A minibinder against Deferribacterales FliJ, edit by edit

The starting design is an 89-residue minibinder with two helices joined by a long, proline-rich loop, and all three parts rest on the flagellar protein FliJ from Deferribacterales. Every structure here is computed, and every effect reflects how a prediction model scores the interface, with nothing measured.

The target: MNAKFKLEKVLEHRERIYELEKNKLGEFQNKLKTLTVQLENMLETEKQKNAEKEEAKLKGQLQFVRMYDEYILKLEGHRKTMERMVYDARIVVERQKKKTVQAMNNHKILIKLKEKHVKDYAAYLDKEEMKMIDELIVSRSGRNE

The starting binder: QTREEREDELIAEVERLADQQEEIIERLLAYAEEPEGPPPPFPPDDPDVPPFPAPPGPPGGEPAARDEARLASLQDQQNRLIRRLKRLL

The predicted pose of the binder on its target:
């Protein structure tokens, strides 16, 4: 029985694939986090500008109210595009999660095969040791056996 | 043909498929090193609104998508061979 795991090269390859897919997932999750934070900041800016518009209304500053309305309309357009970008990024992250889990499971299959091989090789060595002991006992007892 | 000879042939084929996957992975990594695409379709013209980051996604367009599909196919073939090896072991 061979001490070496015959699929070691393939095990190392699947480990590399799993690490690459994990790194891609981390990158995609970081980009999604950045987009989400930017969307939150845009929502806060929109809220603040609406509050400033309401203050201008109370002061009777109709020219400023019109300027706020135009700016808020532009902010709303940018926000809706950012909402679409966040939505699309979430879909990409979910796809990458599935790929990463698949790579993990493919790697685990070979880890388990190697663990079984190591266990079987240890059992093989124990059997060979017992055979050598038995041969020594027979040799000492009979001199002819 | 002996059982050990059949096992050795399957192992060689599994390793050959891994080599083909490595070639595809190197191309996919090279696509990722290319510059990211153009800026978002409407960058903000207000200094209070930060610029949009590039959306996440696979770089490389159609060649990268083709290589991803080929990689998946090779992995499926390899998994089938590994199942056959498990039955012999």

The binder's first helix follows the target from Lys6 to Ile17, mixing nonpolar packing with salt bridges. Its second helix reaches target Leu7, Arg14, Leu110 and Leu113, while the loop drapes over a patch that includes target Met42, Tyr71, His78, Met82 and Met85.

We begin with F42L and K86T. In the binder, loop residue Phe42 lies against target His78 and Thr81, and Lys86 of the second helix against target Leu113. The mutant is a predicted loss. Leu42 finds no lasting partner and Thr86 only grazes Leu113, so either smaller side chain could be responsible.

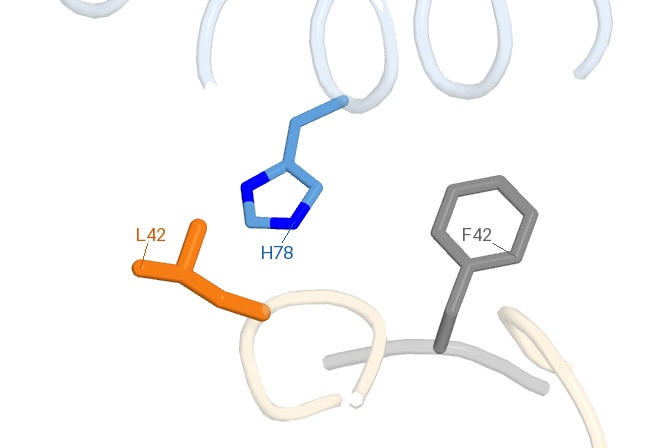
F42L near target His78, with the old binder laid onto the new pose; the old side chain is gray, the new one orange and target residues blue. Dashes in these pictures mark polar contacts in a single prediction; some don't hold up in repeat predictions, and the text doesn't count them.

F42E and F52A replace both loop phenylalanines, of which Phe52 touches target Met42, His78, Met82 and Met85. Computed binding goes down. Glu42 makes no stable contact, Ala52 just brushes His78, and binder Pro53 shifts onto Met82 and Met85. Stripping both rings probably leaves this greasy patch poorly covered.

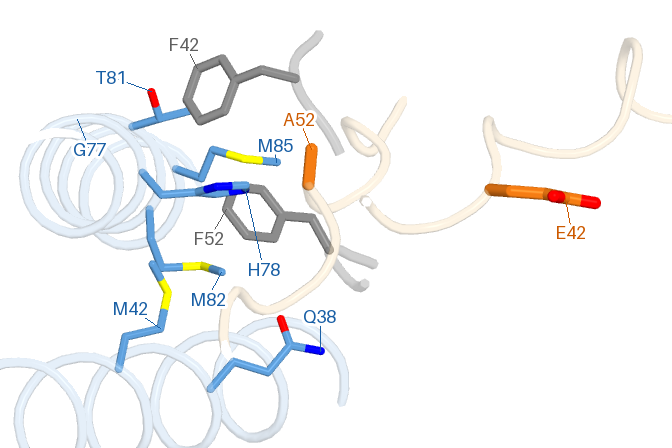
F52A and F42E with target Gln38, Met42, His78, Thr81, Met82 and Met85.

Q78M changes a second-helix glutamine that hydrogen bonds to target Arg14. This mutant is superior by the score and becomes the working design. Met78 only lightly touches target Val10, His13 and Arg14, and several loop contacts disappear. A flexible, nonpolar side chain may suit that partly hydrophobic spot, though the contacts do not really explain the gain.

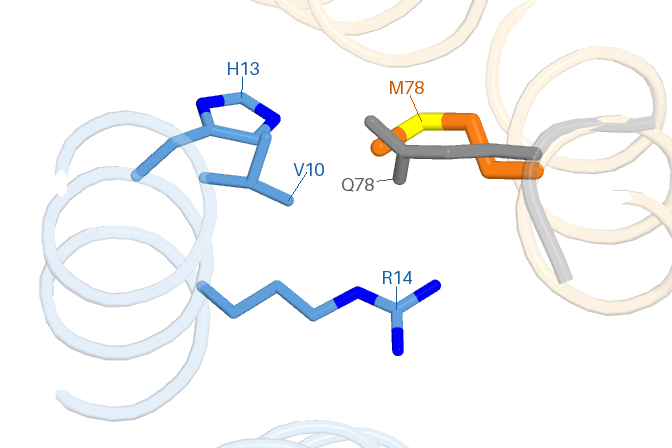
Q78M with target Val10, His13 and Arg14.

Next come E4Y and P47S. Binder Glu4, in the first helix, skims target Lys6, and loop residue Pro47 has no regular partner. The pair is predicted to be very harmful, leaving no reliable binding pose. Such sparse contacts cannot account for that, although losing a proline might loosen the loop.

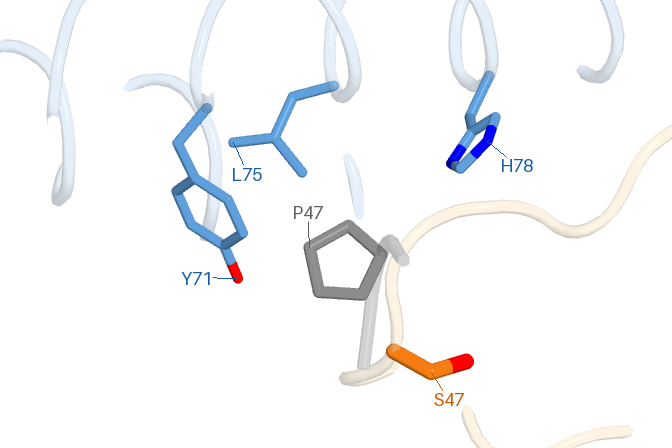
P47S laid onto the earlier design's pose, with target Tyr71, Leu75 and His78.

P51Y and M78R alter a loop proline now resting on target His78, and the methionine beside target Arg14. The predicted loss is large, and the model cannot place the binder with confidence. Arginine beside arginine could be repulsive, but the bulky tyrosine is also a suspect.

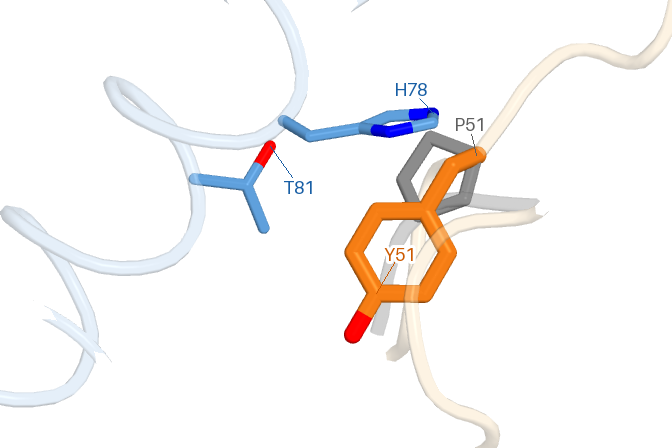
P51Y laid onto the earlier design's pose, with target His78 and Thr81.

With D8Q and F52I, we change the first-helix aspartate paired with target Lys6 and the ring that now sits on target Met82 and Met85. Computed binding drops steeply, and the pose becomes uncertain. Glutamine cannot form the salt bridge and isoleucine lacks the broad aromatic face; either might matter.

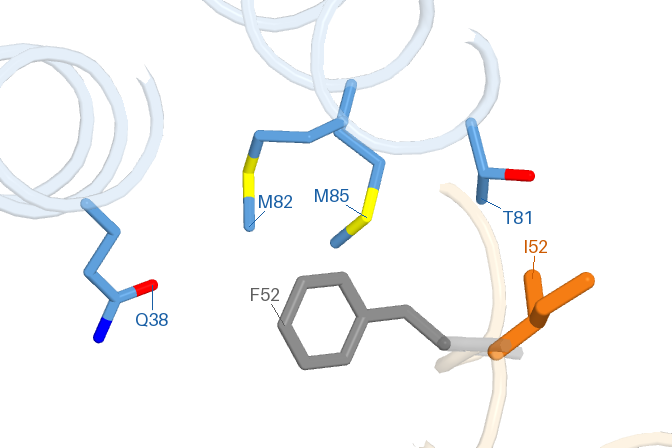
F52I laid onto the earlier design's pose, with target Gln38, Thr81, Met82 and Met85.

E22D shortens a first-helix glutamate that packs against target His13, hydrogen bonds to it and forms a salt bridge with target Arg16. This single edit is predicted to diminish binding greatly. Asp22 keeps both polar interactions but loses the packing, and a distant bridge from binder Glu68 to target Lys99 goes too. The extra methylene seems important, perhaps also because glutamate favors a helix more than aspartate does.

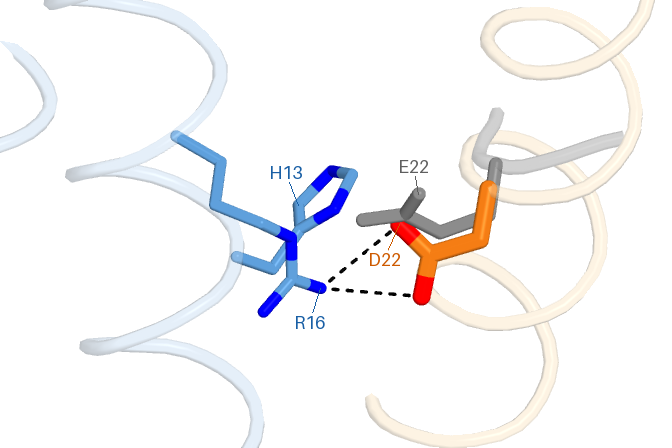
E22D with target His13 and Arg16.

K86Q removes the charge from the binder lysine lying on target Leu113. It is predicted to be harmless, with no clear gain, so the working design keeps lysine. Gln86 also leans on Leu113, suggesting that the carbon stem matters more than the charged tip.

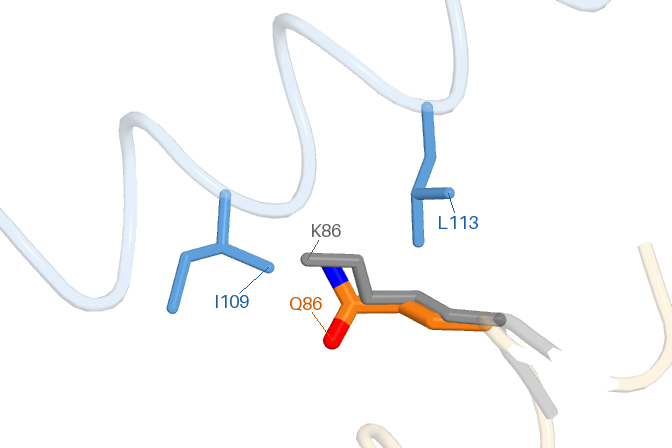
K86Q with target Ile109 and Leu113.

Now consider E26Y with L89I. Binder Glu26, in the first helix, pairs with target Arg16, and the terminal Leu89 grazes target Lys116. The mutant is far inferior by the score and has no dependable pose. Giving up the salt bridge is a plausible cause, though the edits cannot be separated.

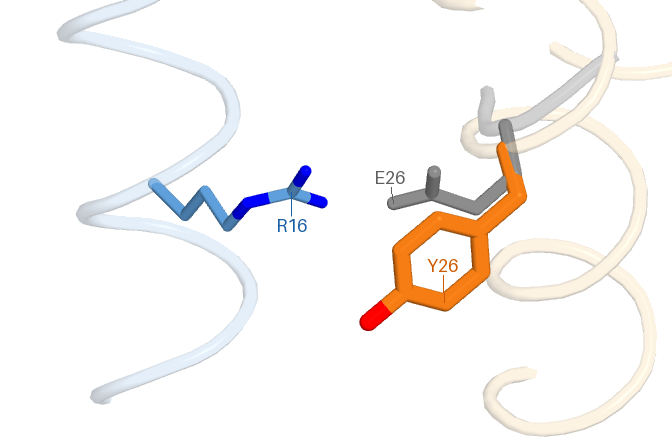
E26Y laid onto the earlier design's pose, with target Arg16.

F42L returns alongside I82M. Binder Phe42 now lies on target Met82 and Met85, and Ile82 of the second helix on target Leu110. Computed binding falls. Leu42 again has no settled contact, while the new methionine merely brushes target Leu7, Val10, Arg14 and Leu110, and binder Lys86 leaves Leu113. Compact isoleucine may fill this spot better, but it was not changed alone.

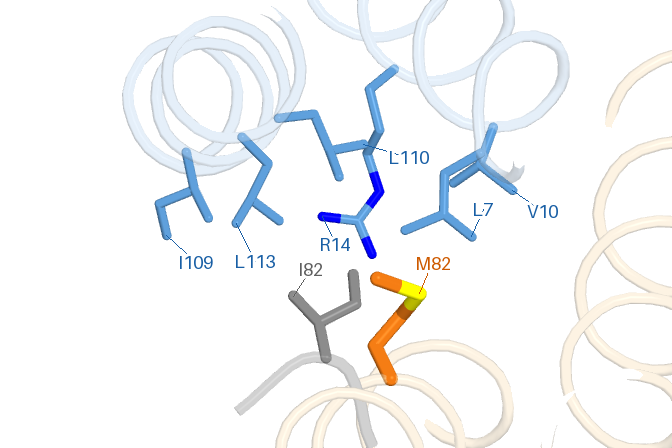
I82M with target Leu7, Val10, Arg14, Ile109, Leu110 and Leu113.

E15D and P47D change a first-helix glutamate packed against target Lys9 and the loop proline without a partner. They bring a heavy predicted loss, and no trustworthy pose emerges. Aspartate may be too short to lie along the lysine, or the loop may need its proline.

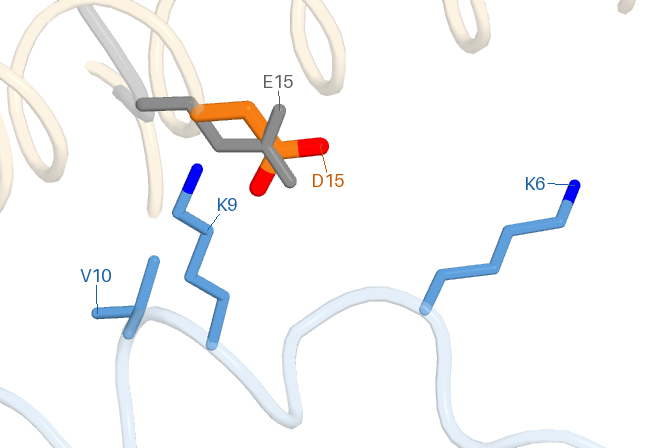
E15D with target Lys6, Lys9 and Val10.

I25Y and P47W put large rings in place of first-helix Ile25, which touches target Ile17, and that same proline. The combination is predicted to be harmful. Tyr25 keeps the Ile17 contact and adds a hydrogen bond to target Glu21, binder Leu29 reaches target Leu20, and Trp47 finds nothing to hold. The added contacts do not explain the decline, which could come from the altered loop.

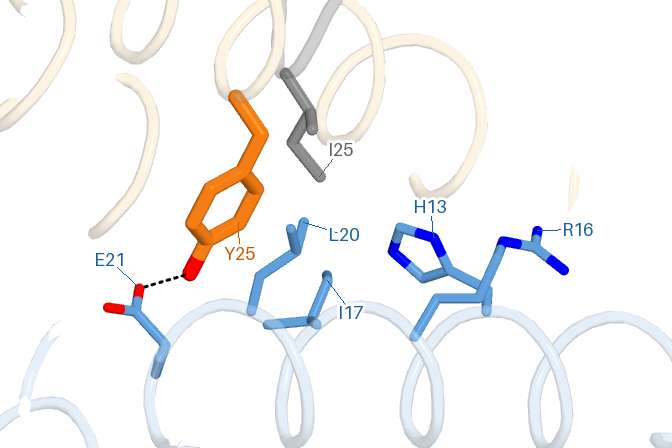
I25Y with target His13, Arg16, Ile17, Leu20 and Glu21.

L85H replaces the second-helix leucine that meets target Leu7. Computed binding goes down sharply, and the binder's placement is no longer secure. A polar ring is probably a poor substitute in this leucine-to-leucine contact.

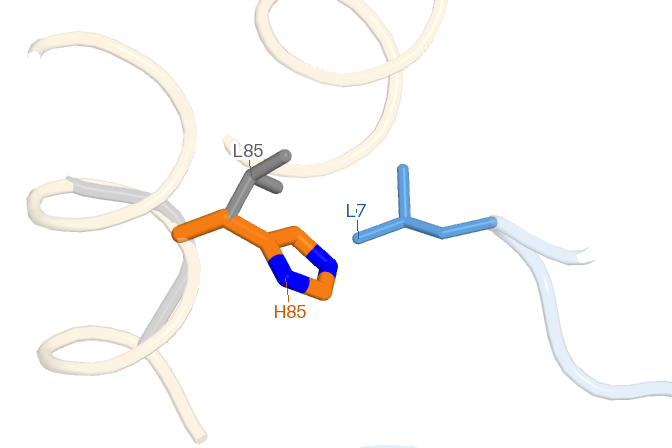
L85H with target Leu7.

We then pair F42E with Q75T. Binder Phe42 rests on target Met82 and Met85, while Gln75 of the second helix lightly touches target Arg14 and Asn106. The mutant is predicted to boost binding, and both edits enter the working design. Glu42 has no persistent contact, Thr75 keeps the same light ones, binder Asp48 settles against target Tyr71, and the Glu68 bridge to target Lys99 is lost. The loop may sit better this way, but neither edit can claim the credit alone. F42E also appeared in an inferior mutant, so its company seems to matter.

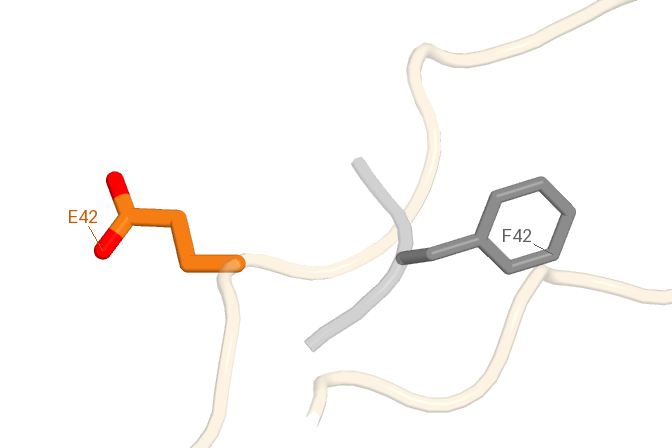
F42E with the old binder laid onto the new pose and no target residue close enough to draw.

On this background, K86Q again changes the lysine against target Leu113. Computed binding is essentially unchanged, and lysine stays. Glutamine preserves the packing, as before. Binder Asp48 loses its packing on target Tyr71, which suggests that this contact is not decisive.

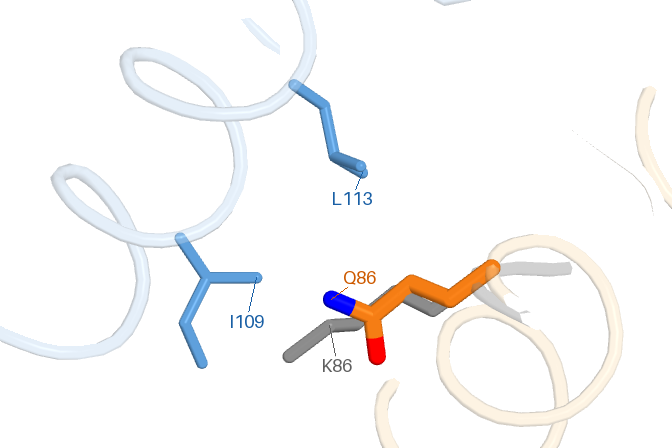
K86Q with target Ile109 and Leu113.

E22M and I82M replace the binder glutamate engaging target His13 and Arg16 and the isoleucine on target Leu110. The result is a large predicted loss with no convincing pose. Methionine offers length at position 22 but no charge, which together with E22D hints that both are needed, although I82M may contribute.

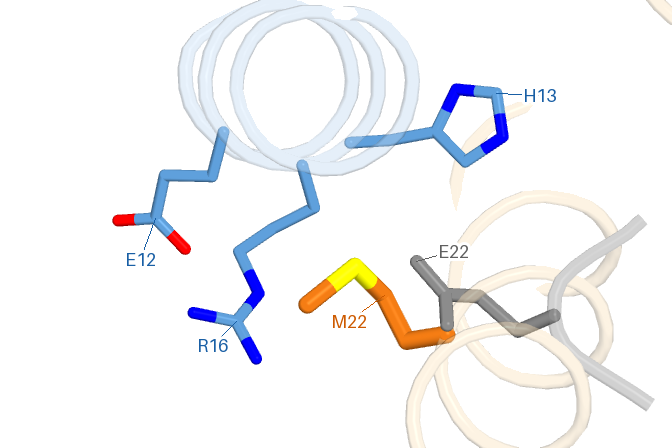
E22M with target Glu12, His13 and Arg16.

Q21Y comes with I82L. First-helix Gln21 packs on and hydrogen bonds to target His13, while binder Ile82 meets target Leu110. This mutant is much inferior by the score, and its pose is unresolved. Tyrosine could crowd the histidine, or leucine's different branching could fit poorly.

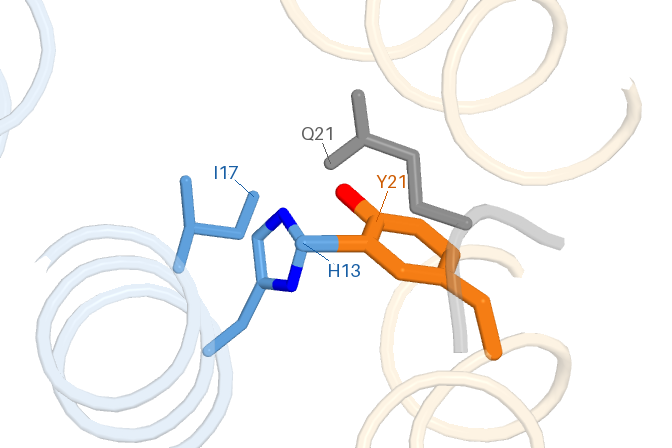
Q21Y with target His13 and Ile17.

D8E and E68I alter two binder acids, Asp8 paired with target Lys6 and second-helix Glu68 paired with target Lys24. They are predicted to diminish binding severely, leaving the placement in doubt. Isoleucine cannot make a salt bridge, and the longer glutamate might misalign the other one.

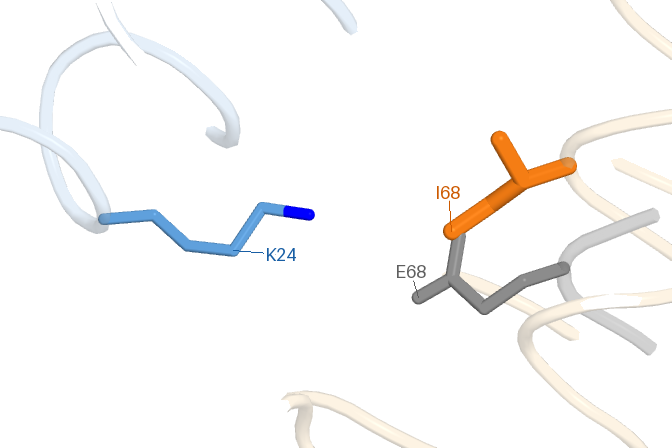
E68I with target Lys24.

The best design overall carries Q78M, F42E and Q75T. It is far superior to the start by the score, and its predicted interface is confident.

Its sequence: QTREEREDELIAEVERLADQQEEIIERLLAYAEEPEGPPPPEPPDDPDVPPFPAPPGPPGGEPAARDEARLASLTDQMNRLIRRLKRLL

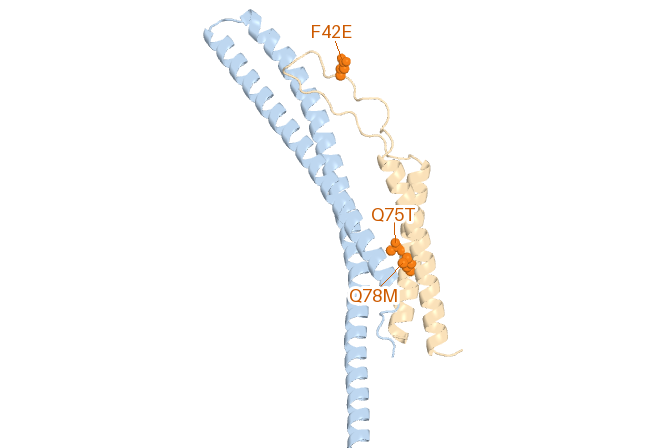
The final complex, with the target pale blue, the binder pale orange and side chains that differ from the start as orange spheres.

So what does this target want? The predictions favor a first helix that offers acids to the target's basic residues: binder Asp8 to Lys6, Glu15 and Asp19 to Lys9, and Glu22 and Glu26 to Arg16. Position 22 gives the clearest evidence, calling for glutamate's full length against target His13, which binder Gln21 also engages. Binder Ile11, Val14 and Ile25 supply the nonpolar packing.

On the second helix, they favor leucine at 85 against target Leu7, methionine over glutamine at 78, and either lysine or glutamine at 86. Keeping binder Ile82 on target Leu110 and Glu68 near target Lys24 looks prudent, though the evidence comes only from paired edits, as it does for Thr75. In the loop, binder Phe52 ends up on target His78 and Thr81, and Asp46 and Asp48 by target Tyr71, while position 42 need not touch the target at all.

The predictions argue against shortening Glu22 or putting a polar ring at 85. More tentatively, they discourage removing interface acids, replacing loop prolines or Phe52, and adding bulky aromatics to the first helix.